User: How does a binder grip a surface where small hydrophobic patches lie among charged side chains? That is the problem at this site on a type 11 methyltransferase from Actinomycetes, and the starting design is a helical minibinder of 63 residues.

Target: MSQQTVSRYDPHADWYVEHTGAWDSAAADVLPSDLAGQRILDQACGWGQLSRILAERGARVSGVDLSENLVGHARELEAAAPLGIEYLVGDATTTSWWDGEPYDQVVCNMALMDIDDLPGALSAAAAVVAPGGLFTLTVFHPCFPGRADDPDTLPSWPPDRGYAAEGWWTTGRSGVRGHVGANHRMLSTYLNAVLAAGFELVAVGEEAGELPRIFWARGRRRG

Starting binder: VDFEALYRAVSSAPSLDDLARAWQSAARELIRAYREAKSEGRDPSEIQREGRRIWRRYLRLRR

A model of the two together, with the target as the first chain:
Amino acid sequence: MSQQTVSRYDPHADWYVEHTGAWDSAAADVLPSDLAGQRILDQACGWGQLSRILAERGARVSGVDLSENLVGHARELEAAAPLGIEYLVGDATTTSWWDGEPYDQVVCNMALMDIDDLPGALSAAAAVVAPGGLFTLTVFHPCFPGRADDPDTLPSWPPDRGYAAEGWWTTGRSGVRGHVGANHRMLSTYLNAVLAAGFELVAVGEEAGELPRIFWARGRRRG
Amino acid sequence: VDFEALYRAVSSAPSLDDLARAWQSAARELIRAYREAKSEGRDPSEIQREGRRIWRRYLRLRR
Repeated sequence: MSQQTVSRYDPHADWYVEHTGAWDSAAADVLPSDLAGQRILDQACGWGQLSRILAERGARVSGVDLSENLVGHARELEAAAPLGIEYLVGDATTTSWWDGEPYDQVVCNMALMDIDDLPGALSAAAAVVAPGGLFTLTVFHPCFPGRADDPDTLPSWPPDRGYAAEGWWTTGRSGVRGHVGANHRMLSTYLNAVLAAGFELVAVGEEAGELPRIFWARGRRRG
Repeated sequence: VDFEALYRAVSSAPSLDDLARAWQSAARELIRAYREAKSEGRDPSEIQREGRRIWRRYLRLRR
């Protein structure tokens, strides 16, 4: 079977759970503090850190991730500290996991660099969100390479190639980039993919600071 | 499981990264305690209440 059915995170799930940092819930900083009454999908939810924040803000949350091991961790934490979250193992670039009930919002937090099929992920989000509903994505900022020797600056693109050289890469080191790698894409590739999926851009933004590490975008599904 | 020790570890974390690690460690201990209670046929309600309490402490401090 093709590599599309197996998460790169599955061999490293225990390591990933132990080593994720505050960025694992970056989208929380650009979403409202009150989400009561909203049905929200955490697209590529990992082990559920953002999902738990959204549920605490009042949302009815589903999380979907390709990694059986990460979803397993998320489900165990839900059982041990329940917030009412539903977790599903599924390919976030398809709708095969979806029960057909539309979401008010889809959030894809710090995950698109781990997904080979960017158009598929955005098409899936557009399909499951209600007309007029919102899609929010966060990624490590595509324009800034970070420092390869600084684990706190997780680079978006390989230091030995130019920004325009899109594709899969690894650091050859420890950390997330060394264990699972990432897809580098130019900023325009992300924004054009959002538009091509049928979203209208509502807002874009960047993490505050001297060198923003996070880029985010929000689109509205055309009616 | 010493729930107060987990709560204190979260409460005393000196940075946002240490706070995230303290919660992750607490989450592992809560999962282990939950599995143990289930395997022994014990009611997990206290674990679930304390797990939510520790989670909510983490969320307050994350800000």

Expert: It has to cover the nonpolar groups while leaving nearby charges with a partner or access to water. Here the binder's second helix lies against target W47, E76 and L77, and its third against target I53, E56 and the stretch from A79 to L83. Every structure discussed is computed, and every gain or loss of binding is a prediction rather than a measurement. Each variant is compared with the reference, the best design up to that point.

User: What does A27G/Q48E do to the starting design?

Expert: A27G/Q48E is expected to be a much weaker binder. In the reference, A27 on helix 2 rests against target L77, while Q48 on helix 3 hydrogen bonds to the backbone of target A79 and touches A80 and P82. The variant cannot be placed reliably on the target. Glycine may destabilize the helix, and charged glutamate cannot donate a hydrogen bond as glutamine does, but either edit could be responsible. Neither is kept.

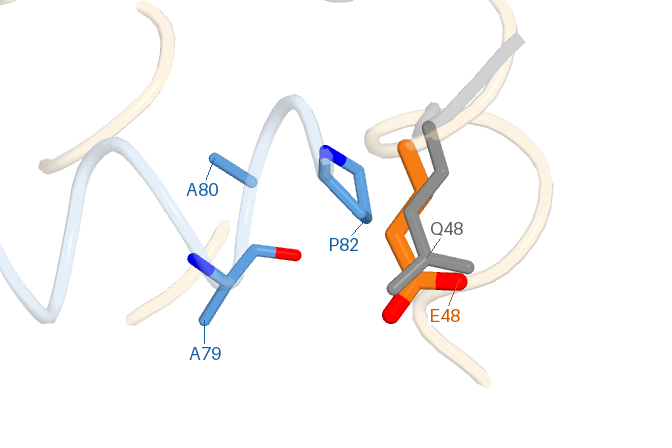
Binder edit Q48E is shown with the old side chain in gray, the new one in orange, and target A79, A80 and P82 in blue. Each close-up shows one of several predicted models, with close polar atoms joined by dashes; a bond that most other predictions lack is treated as absent in the text.

User: How about D17E/W55F?

Expert: Predicted binding is improved, and D17E/W55F becomes the reference. On helix 2, D17 sits near the like charge of target D152, whereas E17 hydrogen bonds to the backbone of target A22. On helix 3, F55 retains tryptophan's contacts with target R52, I53 and L83 but gives up E56. Binder A20 also gains contact with target A22, and binder Q24 with target T20 and G21. Less repulsion or a better-fitting ring could each explain the gain.

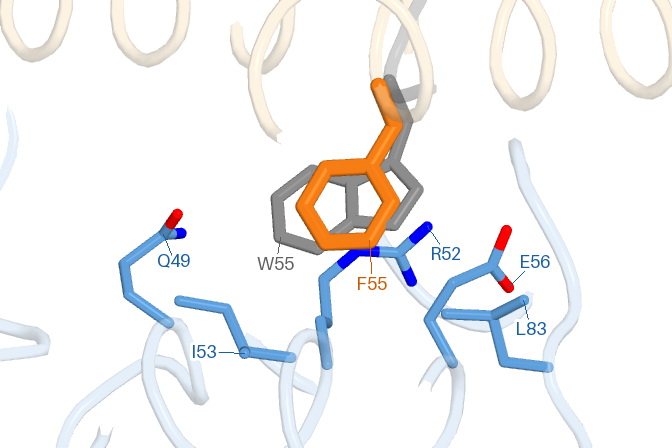
Binder edit W55F is shown with target Q49, R52, I53, E56 and L83.

User: What happens with R28L?

Expert: R28L scores above the reference and is carried forward. The arginine on helix 2 touches target V17 and E18 and hydrogen bonds to the V17 backbone. Leucine loses that bond, keeps both contacts and also reaches target W47, while binder Q24 stops packing against target T20. A compact hydrophobic group probably suits the valine and tryptophan surface better than a long, charged one.

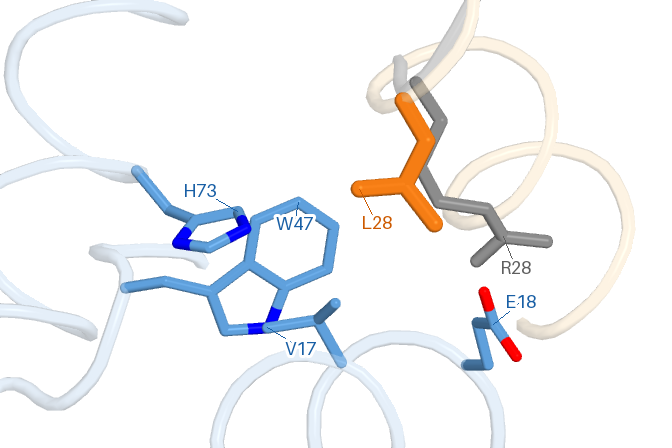
Binder edit R28L is shown with target V17, E18, W47 and H73.

User: And E17D, which restores the original residue?

Expert: With E17D, predicted binding is essentially unchanged, so the reference keeps E17. The shorter aspartate loses the backbone hydrogen bond and only grazes target A22. That bond seems to matter little, which suggests that W55F supplies most of the earlier paired gain.

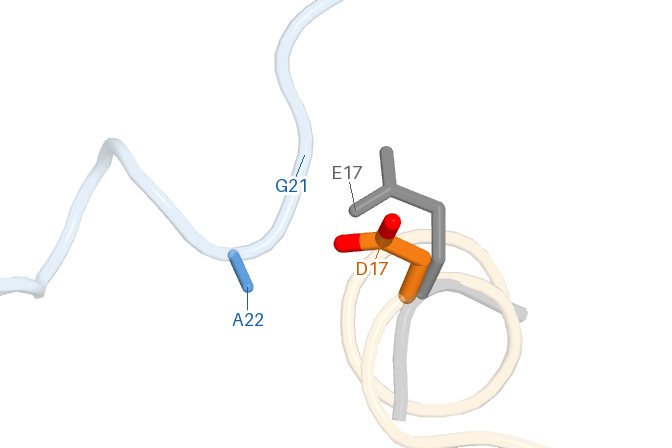
Binder edit E17D is shown beside target G21 and A22.

User: Where does L59N rank?

Expert: L59N ranks higher and joins D17E, R28L and W55F in the reference. Leucine on helix 3 lies against target I53 and E56, and asparagine keeps only I53. Elsewhere, binder F55 now meets target E56, binder R52 reaches target P82, and binder Q24 regains target T20. A smaller polar residue may sit more comfortably beside the glutamate and let its neighbors settle, though its own contacts do not explain the gain.

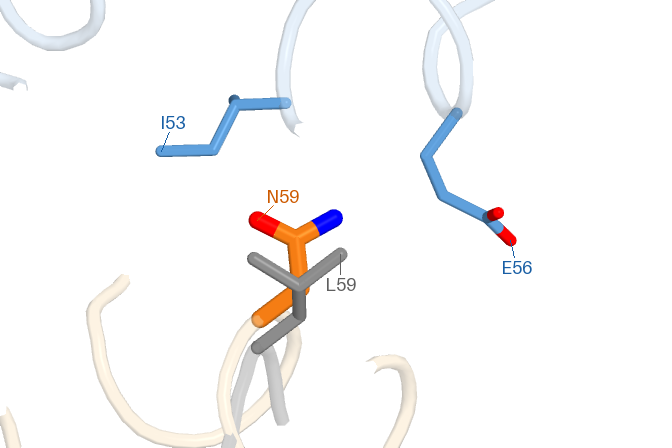
Binder edit L59N is shown with target I53 and E56.

User: What is the prediction for I47V/R62H?

Expert: I47V/R62H is expected to reduce affinity, and the reference stands. Both positions are on helix 3, and residue 47 only brushes target A80 in either form. R62 forms a salt bridge with target D29 and leans on I53, despite the like charge of target R57 nearby. Histidine loses the bridge and hardly reaches target S25 and I53. Binder Q24 picks up target H19, while binder L28 loses target W47. The missing bridge is a plausible cause, but this pair does not isolate it.

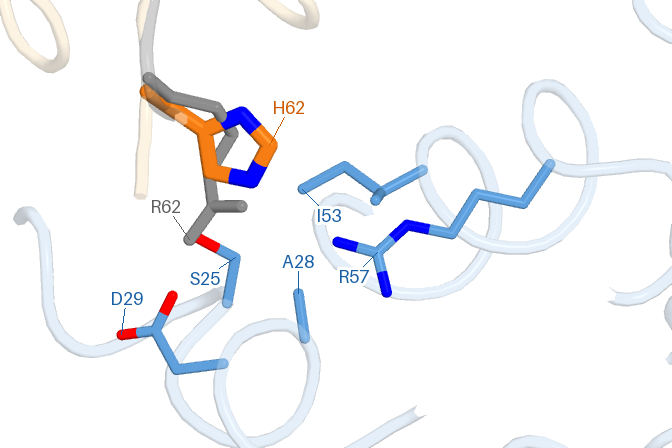
Binder edit R62H is shown with target S25, A28, D29, I53 and R57.

User: How does R35Y fare?

Expert: R35Y scores far below the reference and is dropped. R35 on helix 2 makes a salt bridge with target E76, and with tyrosine no dependable bound arrangement emerges. A rigid, neutral ring presumably cannot replace a flexible positive charge beside that glutamate.

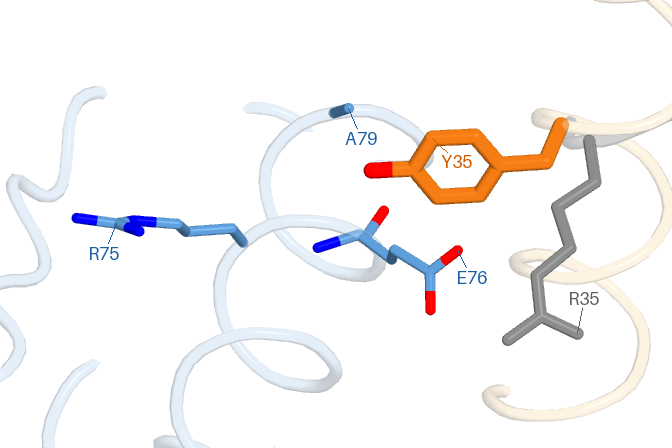
Binder edit R35Y is shown with the variant laid onto the reference's pose, near target R75, E76 and A79.

User: What about F55I/R63A?

Expert: Predicted binding is reduced with F55I/R63A, so neither edit stays. In the reference, F55 touches target R52, I53, E56 and L83, but isoleucine reaches only target R52 and L83. Binder L28 also slips off target W47. At the binder's tail, R63 lies near the like charge of target R57, and alanine makes no lasting contact. Removing that repulsion seems unlikely to hurt, so suspicion falls on the lost ring, without proof.

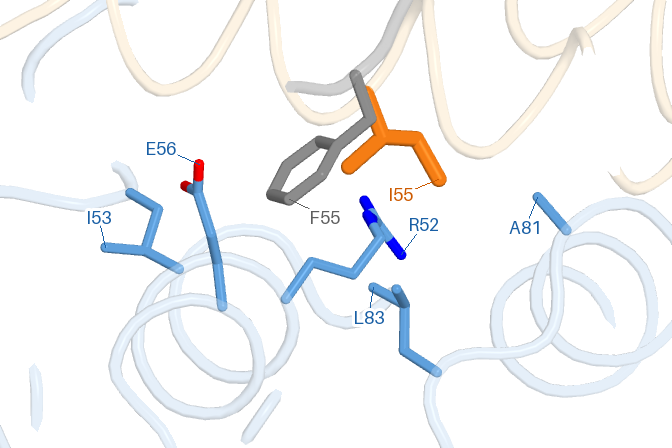
Binder edit F55I is shown with target R52, I53, E56, A81 and L83.

User: And F55L?

Expert: F55L ranks far lower and is not kept. Like isoleucine, leucine holds target R52 and L83 but loses I53 and E56, and binder L28 again parts from target W47. Hydrophobicity alone appears insufficient here, perhaps because it takes a broad, flat ring to span this patch.

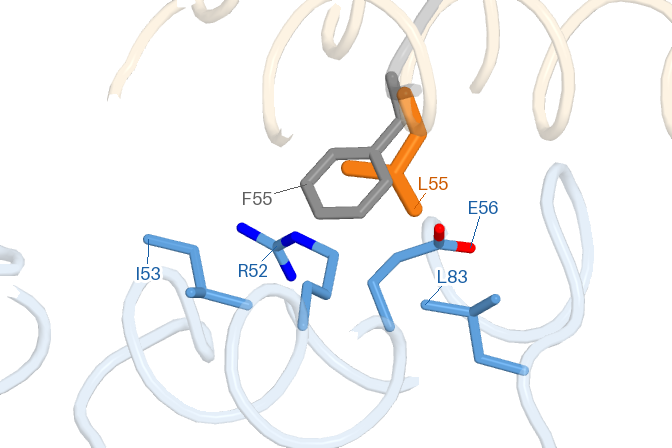
Binder edit F55L is shown with target R52, I53, E56 and L83.

User: What does F55Y give?

Expert: F55Y is expected to reduce affinity sharply, and phenylalanine stays. Tyrosine retains target R52, E56 and L83, but trades packing against I53 for a hydrogen bond to its backbone. On helix 2, binder W23 loses a hydrogen bond to target Q49, and binder L28 loses target V17 and W47. Accommodating the hydroxyl may shift the binder, so that the new bond costs more than it returns.

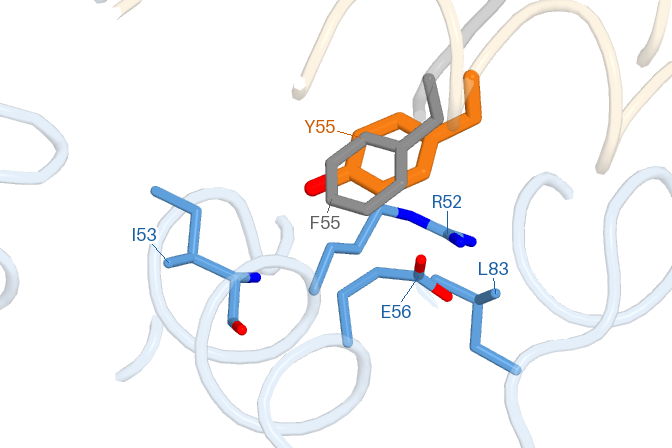
Binder edit F55Y is shown among target R52, I53, E56 and L83.

User: How does F55A compare?

Expert: F55A is expected to be a far weaker binder than the reference, which remains in place. Alanine only skims target R52 and E56 and loses I53 and L83. Binder Y58 and N59 gain contacts with target I53 and E56, respectively, but binder W23, R52 and R56 lose their packing against target L77, L83 and E56. Every replacement of F55 so far gives up packing on target I53, which suggests that this contact is part of what makes phenylalanine fit.

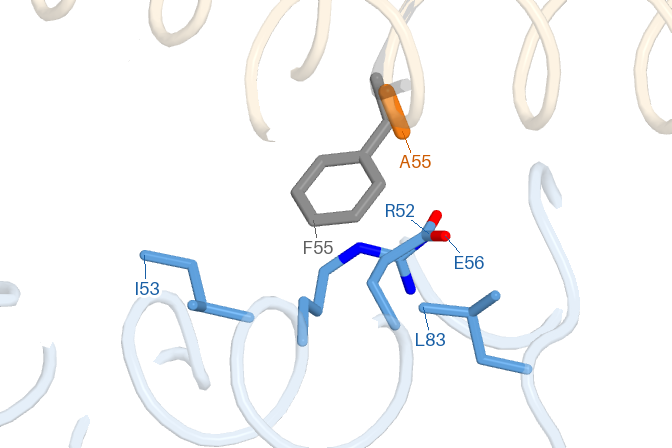
Binder edit F55A is shown beside target R52, I53, E56 and L83.

User: What does R35K do?

Expert: R35K scores about level with the reference, which keeps arginine. Lysine preserves the salt bridge with target E76 and also lies against that residue. Taken with the tyrosine variant, this suggests that the position needs a positive charge on a flexible arm, and either basic residue can supply it.

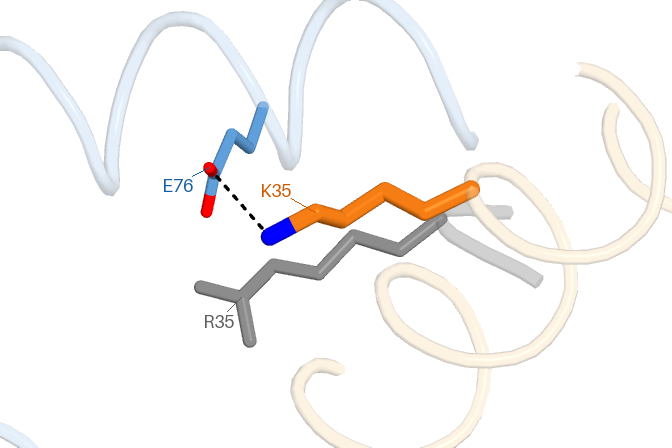
Binder edit R35K is shown with target E76.

User: What comes of L30P/R56Q?

Expert: Predicted binding is greatly reduced, and L30P/R56Q is set aside. In the reference, L30 has only marginal contact with target A80, while R56 on helix 3 lies along target E56 and forms a salt bridge with it. The variant's placement is too uncertain to read contacts from. Proline within helix 2 probably disrupts its backbone hydrogen bonding, and glutamine removes the charge needed for the bridge, but their shares of the loss cannot be separated.

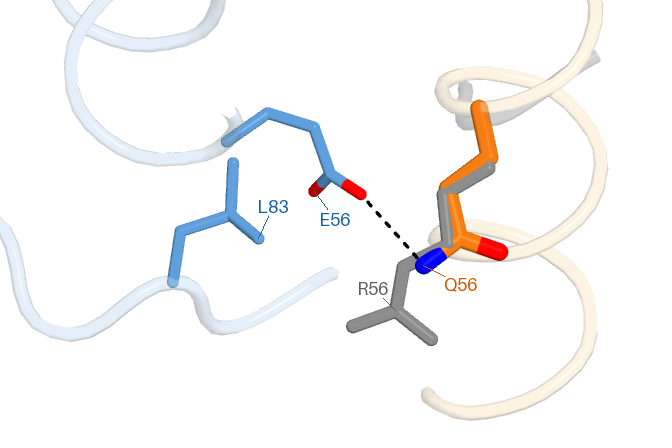
Binder edit R56Q is shown with target E56 and L83.

User: And E17K/L30M?

Expert: E17K/L30M ranks lower, leaving the reference as it is. E17 only grazes target G21 and A22 in this reference, and lysine finds no stable partner. Methionine, like leucine, hardly meets target A80. Further off, binder W23, Q24 and L28 lose packing against target L77, T20 and W47, respectively. Helix 2 may sit less snugly, though the edited residues' own contacts do not show why.

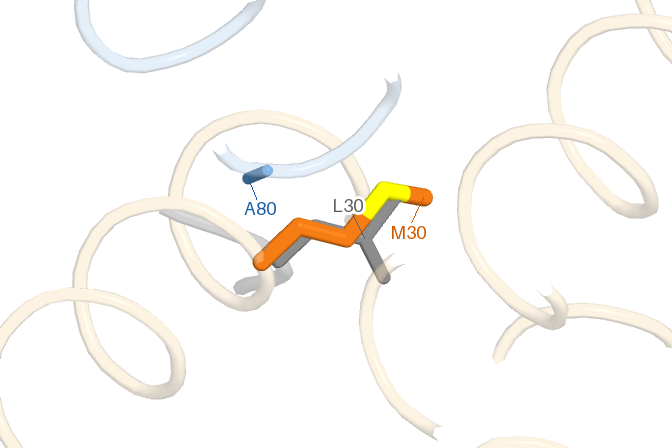
Binder edit L30M is shown near target A80.

User: What about R62H alone?

Expert: R62H scores below the reference and is not adopted. Histidine hydrogen bonds to target S25 but gives up the D29 salt bridge and the I53 contact. Binder N59 moves from target I53 to E56, and binder W23 and L28 lose target L77 and W47. This edit can therefore lower predicted binding without I47V, probably because a shorter, mostly neutral side chain cannot pair with the aspartate as arginine does.

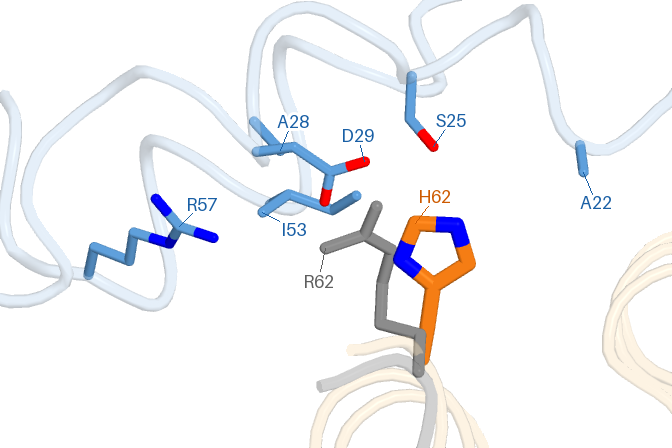
Binder edit R62H is shown with target A22, S25, A28, D29, I53 and R57.

User: Which design comes out best overall?

Expert: The design carrying D17E/R28L/W55F/L59N does. It is expected to be a much stronger binder than the start, and its interface is predicted with confidence.

Final binder: VDFEALYRAVSSAPSLEDLARAWQSAALELIRAYREAKSEGRDPSEIQREGRRIFRRYNRLRR

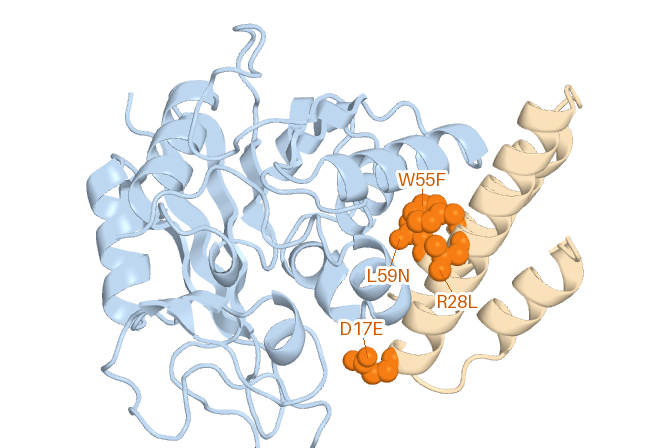
The whole final complex is shown with the target in pale blue, the binder in pale orange, and the D17E/R28L/W55F/L59N side chains as orange spheres.

User: So what does this target want from a binder?

Expert: The predictions favor close nonpolar packing flanked by positive charges. On binder helix 2, W23, A27, I31 and Y34 cover the target surface around L77 and A80, and leucine at 28 suits target V17 and W47. Binder Q24 lies against target T20 and W47, while binder W23 and Q48 hydrogen bond to target Q49 and the A79 backbone. On helix 3, binder R52 covers the target loop from A81 to L83, phenylalanine is the best residue tried at 55, and asparagine is preferred to leucine at 59. Long basic side chains at binder 35, 56 and 62 pair with target E76, E56 and D29, though 56 is never edited alone. Binder position 17 accepts either acidic residue.

The predictions disfavor aliphatic residues or tyrosine at binder 55, tyrosine at 35 and histidine at 62. They also caution against glycine or proline within helix 2, although that evidence comes only from paired edits.